Scientist: The target is a DUF304 domain-containing protein, with this sequence: MKTFIAEEPKILWTILFFMAMTYAYALEGNIQYFAYAAMAVSFLALTTRYHLTVEEDRLVMIIKVAGVKVRTKQLQAMEITNVHQIIAGSKVIFIVTGKSGQQMKIHRFKPHSFEQEVSEFVDRNELQIKQTVTKERKQ

The starting nanobody, numbered sequentially along its chain, is: QVQLVESGGGLVQVGGSLRLSCVVSGSDFSKDIVGWYRQAPGKRREMVADIDEDGKIIYAGSVKGRFTISRDNAKKTSYLQMNNVKPEDTGVYYCRLFHDEPYWGQGTQVTVSS

Structure prediction before any mutation:
Amino acid sequence: MKTFIAEEPKILWTILFFMAMTYAYALEGNIQYFAYAAMAVSFLALTTRYHLTVEEDRLVMIIKVAGVKVRTKQLQAMEITNVHQIIAGSKVIFIVTGKSGQQMKIHRFKPHSFEQEVSEFVDRNELQIKQTVTKERKQ
Amino acid sequence: QVQLVESGGGLVQVGGSLRLSCVVSGSDFSKDIVGWYRQAPGKRREMVADIDEDGKIIYAGSVKGRFTISRDNAKKTSYLQMNNVKPEDTGVYYCRLFHDEPYWGQGTQVTVSS
């Protein structure tokens, strides 16, 4: 069993947090409440962590906010209908689709060995996989 | 520390029924995945039934229609109702909880006799 961790984009949410703080300071009235709400959303995003665990026959995703587990998702191999691997330069993204239409998007995890572990999971469980190779986009 | 205590195992006649219970402490339970696994002598541990936080249930093909898993989040307890048991259902039944990582109980013996 191996566990991998991913985060929300820190730079984007940090900028949004401080922009909202500036507006909350500079504005009055009802729009000030909107700025406070944007600060709260940005803070929650900055503290969000995704934990992927790859087991023999299932994928488990735990979502933590500020260190607290708020959601657990899983897809068992027997309910997976499609795996789409997107290769963009040095980055690999997996979109795993279940038979009820549910999806698990796996990207930005560290260490990068998660790519091998997910690929081995696909092979071990004889799942259908599609690959798309695209040019890397600047983030 | 997460602790799991199974109970309800024992001897049951073929075609009979048995109810297993797993009481969990040390976690919120409501956000955890809980399941039942079994291990027959000389075989690998296999999944029997699994229930996630949304109430989505998955059964192994060999027990579908005969066993029922449920959870009671208020009591932090999972139940496995075993009906119409067969000799091949004999084994040690383990409660499994995925909190941050998988946790296992000590197991409870179920023996199906003719």

Colleague: Every structure and binding outcome here comes from computation, and none is measured.

Scientist: Where does the binder mutation I58N belong: stronger binder, weaker binder, or no change?

Colleague: Weaker binder, by prediction. The binder's I58, in CDR2, rests against the target's Q76, M78 and E79, where a strand gives way to a helix. With asparagine, no reliable bound arrangement emerges. A polar amide is probably a poor substitute for a hydrophobic side chain beside methionine.

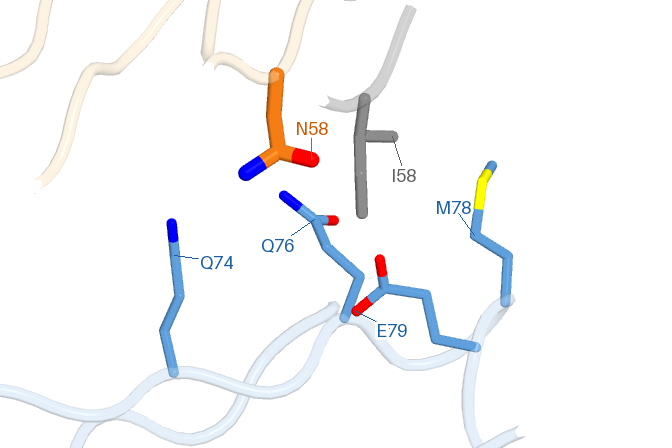
I58N beside the target's Q76, M78 and E79, with the old side chain gray, the new one orange and target residues blue. These views use one predicted model apiece and draw its polar contacts as dashes; the description keeps to bonds found in a majority of the models.

Scientist: Is the F98L mutant worse at binding than the parent, the best design so far?

Colleague: Yes, it is predicted to be worse. The binder's F98, in CDR3, covers the target's T53, V60 and I62, a largely nonpolar patch on its strands. The leucine mutant can't be placed with confidence. Since leucine is also hydrophobic, the patch may need the size or flat face of the ring.

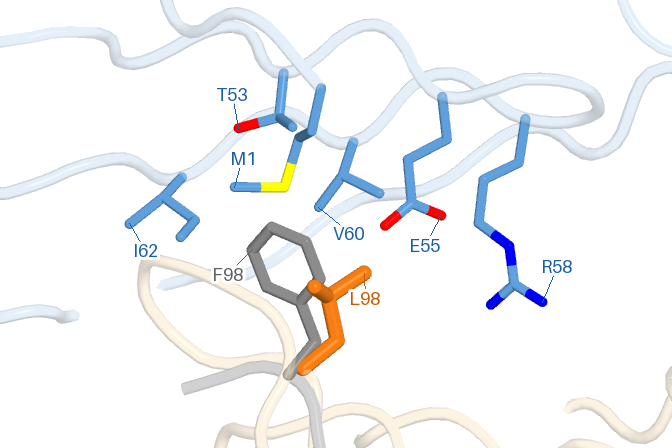
F98L laid onto the earlier design's pose, near the target's T53, V60 and I62.

Scientist: What does K31L/Y59R/H99Q do to affinity?

Colleague: Predicted affinity increases, and this mutant becomes the parent. In CDR1, the binder's L31 keeps the backbone hydrogen bonds to the target's K69 and T72. It gives up lysine's hydrogen bond and close contact with V70, and leans on K69 instead. Removing a positive charge beside that target lysine may help. In CDR2, R59 only grazes the target's M78, where tyrosine had no steady contact, and in CDR3, Q99 retains histidine's backbone bond to K69. The mutations arrive together, so none can take the credit.

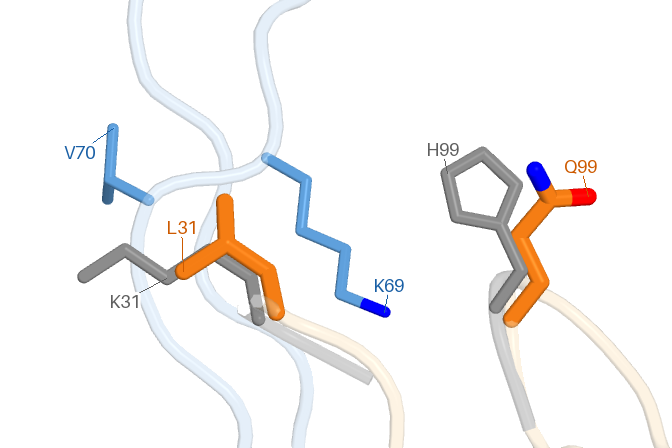
K31L and H99Q beside the target's K69 and V70.

Scientist: True or false: L31V/I33F/E53D binds less tightly than the parent.

Colleague: True, it is expected to bind far less tightly, and its position on the target becomes uncertain. In the parent, L31 bonds along the target's strand, I33 in CDR1 touches the target's T72 and Q74, and E53 in CDR2 forms a salt bridge with the target's R71 and a hydrogen bond to the T72 backbone. Phenylalanine might crowd the strand, and valine or aspartate might fall short, but those effects can't be separated.

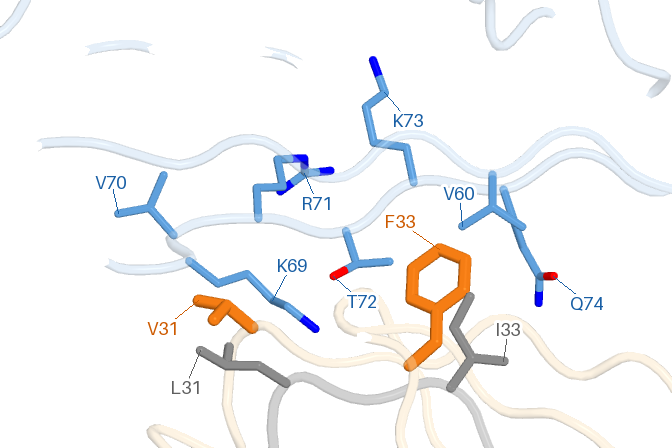
L31V and I33F near the target's K69, V70, T72 and Q74.

Scientist: Does I58N compromise recognition in the current parent?

Colleague: Yes, modelled recognition is badly compromised. Here the binder's I58 lies against the target's Q76 and M78, and asparagine again leaves no trustworthy complex. The same direction in both backgrounds strengthens the case for a nonpolar side chain.

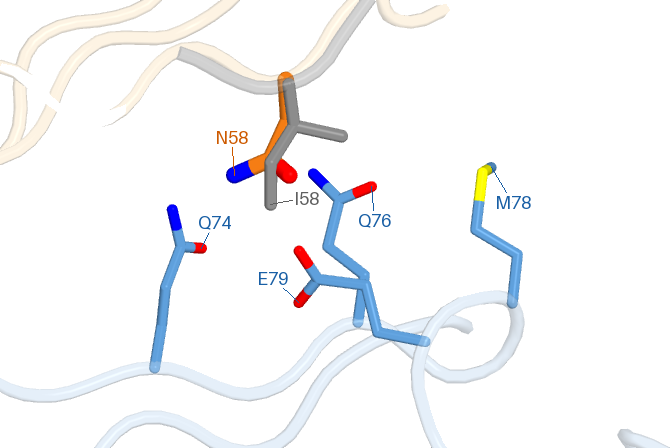
I58N near the target's Q74, Q76, M78 and E79.

Scientist: I only have budget for mutants that improve binding. Does D54N qualify?

Colleague: It doesn't; predicted binding drops sharply. The binder's D54, in CDR2, forms a salt bridge with the target's R71, and the mutant has no dependable binding mode. Asparagine has nearly the same shape without the charge, which suggests that the charge matters.

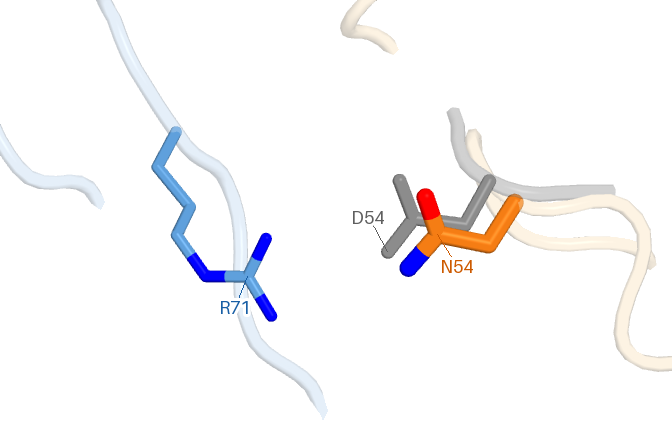
D54N beside the target's R71.

Scientist: Sort L31I/D32N/D50N for me: stronger, weaker or unchanged?

Colleague: Much weaker, the prediction says, with no convincing fit. The mutant neutralizes the binder's D32 in CDR1, which pairs with the target's K69, and its D50 in CDR2, which pairs with the target's R58 and hydrogen bonds to Q74. It also reshapes the binder's L31 beside K69. Less attraction to this basic surface is a plausible cause, though I can't say which mutation is responsible.

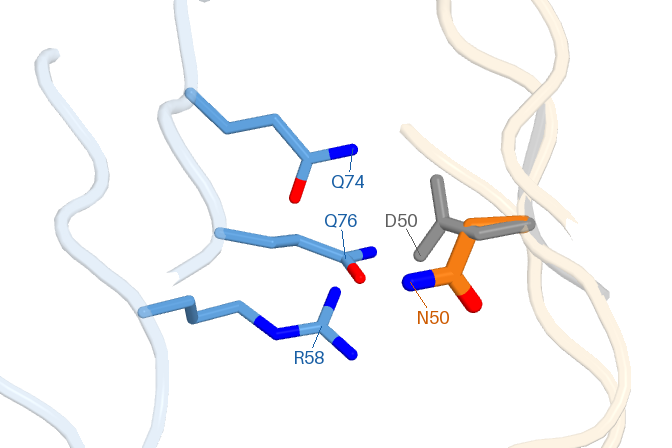
D50N laid onto the earlier design's pose, near the target's R58, Q74 and Q76.

Scientist: Is R96N a worse binder than the parent?

Colleague: No, it is computed to be better, and it is carried forward. The binder's R96, in CDR3, makes a salt bridge with the target's E55 but also sits close to the target's positive R58. Asparagine gives up the bridge and hydrogen bonds to R58 instead. In the binder's framework, M47 gains contact with the target's Q76, while Y37 loses its bond to R58. Relieving the repulsion seems to be worth more than the salt bridge.

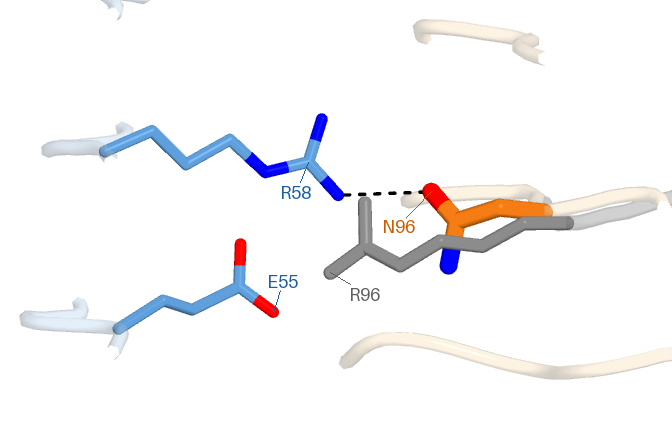
R96N beside the target's E55 and R58.

Scientist: How does F98P affect affinity?

Colleague: Predicted affinity falls steeply. The binder's F98 spans the target's T53, E55, V60 and I62, whereas proline reaches only V60 and T72. The binder's L31 also loses its hold on the target's K69 and V70. New hydrogen bonds, from the binder's Y37 to the target's R58 and Q76 and from the binder's D100 backbone to the target's T3, apparently don't compensate. Like leucine, proline probably covers too little of the patch, and it may also distort CDR3.

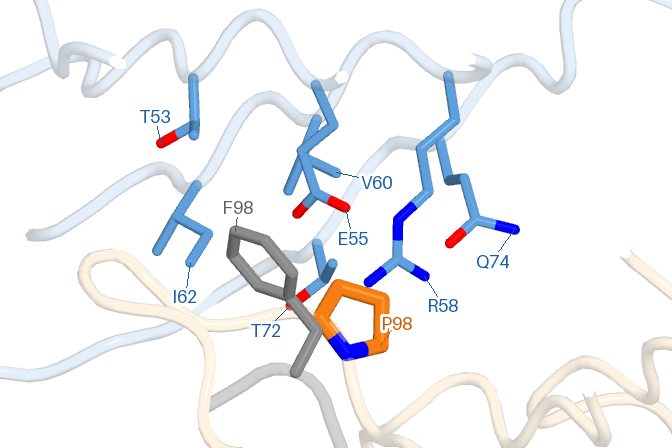
F98P near the target's T53, E55, V60, I62 and T72.

Scientist: True or false: E53M binds less tightly than the parent.

Colleague: False; it is predicted to bind more tightly and becomes the new parent. The binder's glutamate touches the target's R71, forms a salt bridge with it and hydrogen bonds to the T72 backbone. Methionine drops those polar bonds and nestles against both R71 and T72. Arginine has a long hydrocarbon stem that a flexible nonpolar side chain can cover, and the binder's D54 still pairs with its charge. That division of labor may explain the gain.

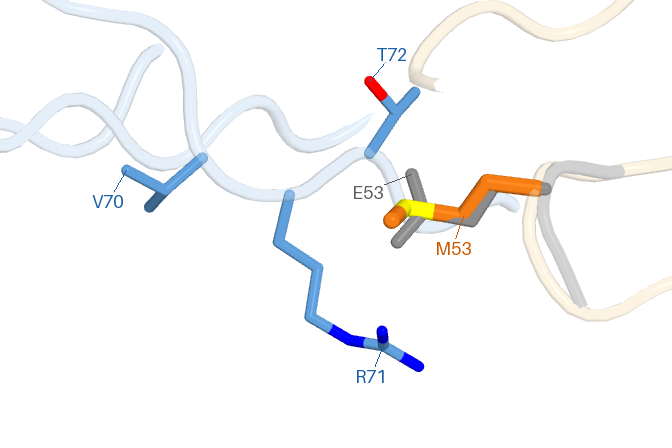
E53M beside the target's V70, R71 and T72.

Scientist: Does I33V compromise recognition?

Colleague: No, modelled recognition is essentially unaffected, and the parent keeps I33. Valine touches the target's T72 and Q74 just as isoleucine does, so the extra carbon seems dispensable. The binder's D50 loses its salt bridge with the target's R58, at no evident cost.

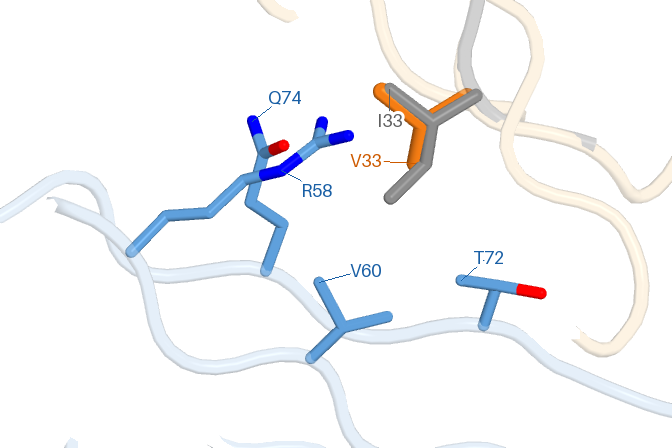
I33V near the target's T72 and Q74.

Scientist: If I pay only for better binding, does L31E/D50G/N96L make the cut?

Colleague: It doesn't; expected binding goes far down, and no bound structure is credible. Glutamate replaces the binder's leucine against the target's K69 and V70. Glycine removes the side chain that bonds to the target's R58, Q74 and Q76, and leucine at 96 cannot form asparagine's hydrogen bond to R58. Leaving that arginine without these partners might be costly, but the blame can't be apportioned.

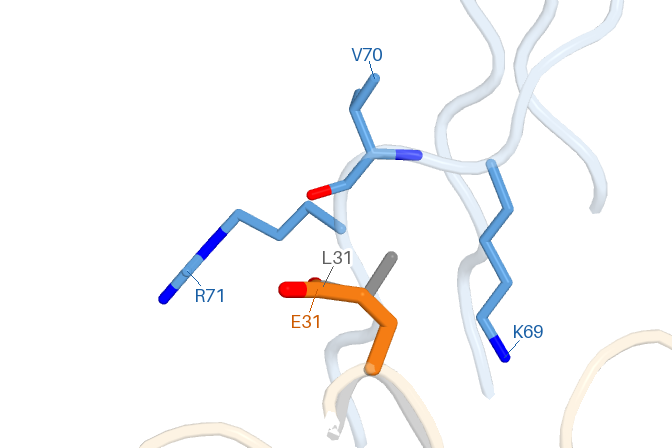
L31E laid onto the earlier design's pose, near the target's K69, V70 and R71.

Scientist: Which bin for I33R/D54E/P102K: stronger, weaker or no change?

Colleague: Far weaker in the prediction, again without a settled complex. In the parent, I33 touches the target's T72 and Q74, D54 pairs with its R71, and P102 in CDR3 meets its M1. Arginine and lysine bring long, positive side chains toward an already basic surface, while glutamate keeps the charge but extends its reach. Any of these could contribute.

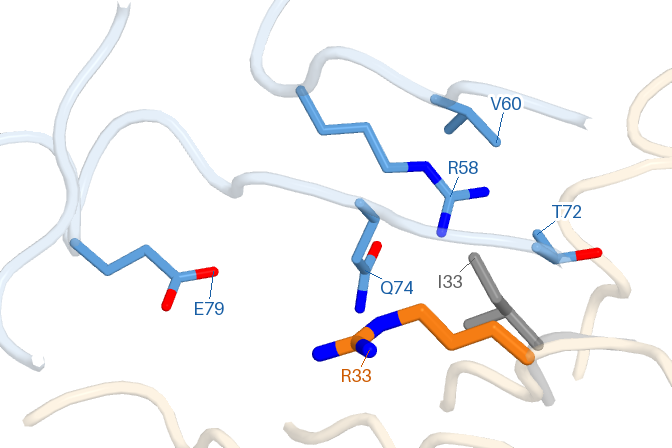
I33R laid onto the earlier design's pose, near the target's R58, V60, T72 and Q74.

Scientist: Does D32G bind worse than the parent?

Colleague: Yes, it is predicted to be much worse. The binder's D32 pairs with the target's K69, while glycine makes no lasting contact. The binder's D100 picks up that lysine, but its L31 loses side-chain contact with K69 and the backbone bond to the target's T72, and the bridge from D50 to the target's R58 goes too. The aspartate may both supply charge and help hold CDR1 against the strand.

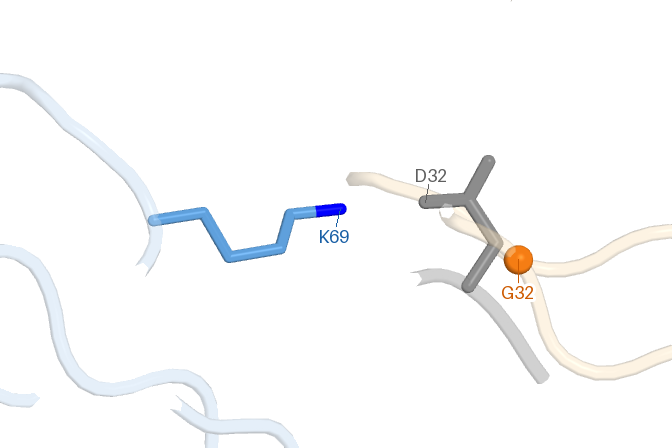
D32G beside the target's K69.

Scientist: And the effect of P102G on affinity?

Colleague: Computed affinity decreases greatly, and the mutant can't be reliably positioned. The binder's P102 touches only the target's M1, which hardly explains so large a loss. Swapping rigid proline for flexible glycine may loosen CDR3, the loop that presents F98.

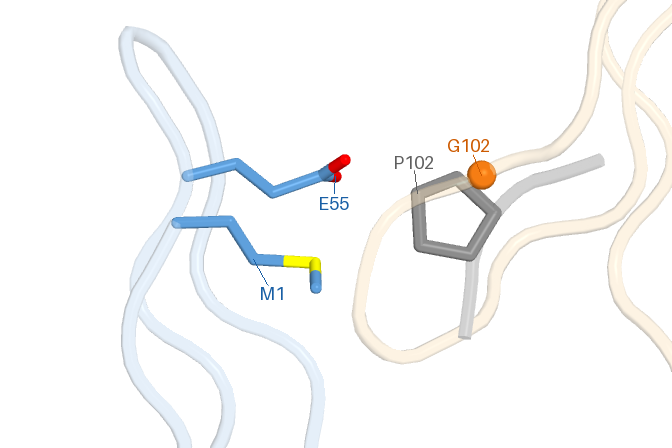
P102G laid onto the earlier design's pose, near the target's M1 and E55.

Scientist: True or false: L31P binds less tightly than the parent.

Colleague: True, far less tightly by prediction. The binder's L31 makes backbone hydrogen bonds to the target's K69 and T72 and lies against K69 and V70; proline keeps none of this. The binder's D32 moves against K69 and T72, and its D100 pairs with K69, but I33, D50 and M53 lose contact with the target's T72, R58 and R71, respectively. Proline lacks a backbone NH and restricts the chain, so it probably disrupts pairing with the strand.

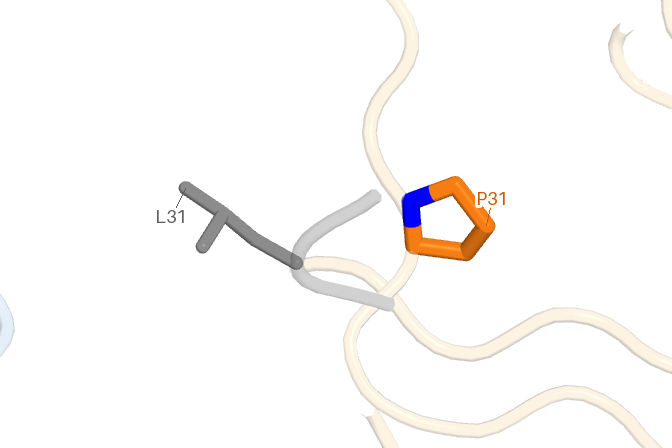
L31P, with the old binder laid onto the new pose and no target residue close enough to be drawn.

Scientist: Does D50T compromise recognition?

Colleague: No, predicted recognition is about the same, and the parent keeps D50. Threonine retains the hydrogen bond to the target's Q74 while giving up the one to Q76 and the salt bridge with R58. As I33V hinted, that bridge appears dispensable in this parent.

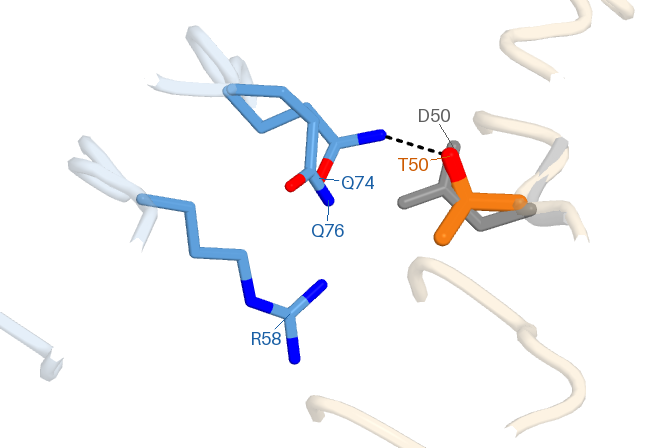
D50T near the target's R58, Q74 and Q76.

Scientist: Which design comes out best overall?

Colleague: The one carrying K31L/E53M/Y59R/R96N/H99Q. It has a confidently modelled interface and is predicted to bind far better than the start. Its sequence is: QVQLVESGGGLVQVGGSLRLSCVVSGSDFSLDIVGWYRQAPGKRREMVADIDMDGKIIRAGSVKGRFTISRDNAKKTSYLQMNNVKPEDTGVYYCNLFQDEPYWGQGTQVTVSS

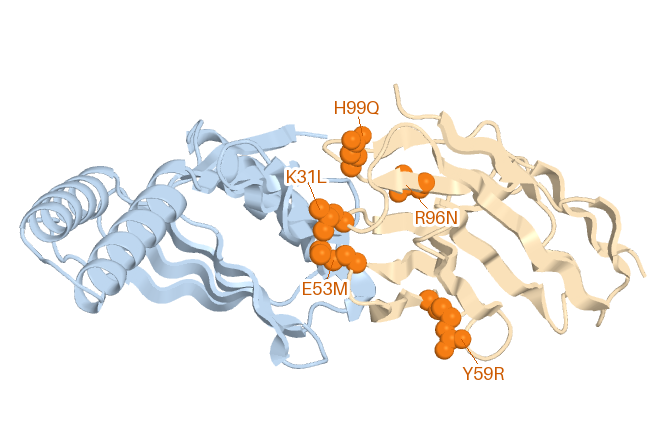
The whole final complex, with the target pale blue, the binder pale orange and side chains that differ from the start as orange spheres.

Scientist: So what does this target want from a binder?

Colleague: The predictions favor nonpolar contacts combined with well-placed acids. On the binder, that means phenylalanine at 98 over the target's T53, V60 and I62, isoleucine at 58 beside its M78, methionine at 53 along its R71, and isoleucine or valine at 33. Aspartates at 32 and 54 should meet the target's K69 and R71. Binder position 96 does better with a neutral hydrogen-bonding partner for the target's R58, while 50 accepts aspartate or threonine. The backbone at 31 should stay free to bond with the target's strand, and proline should stay at 102.

They disfavor proline at 31, glycine at 32 or 102, asparagine at 54 or 58, smaller side chains at 98, and arginine at 96 next to the target's own arginine.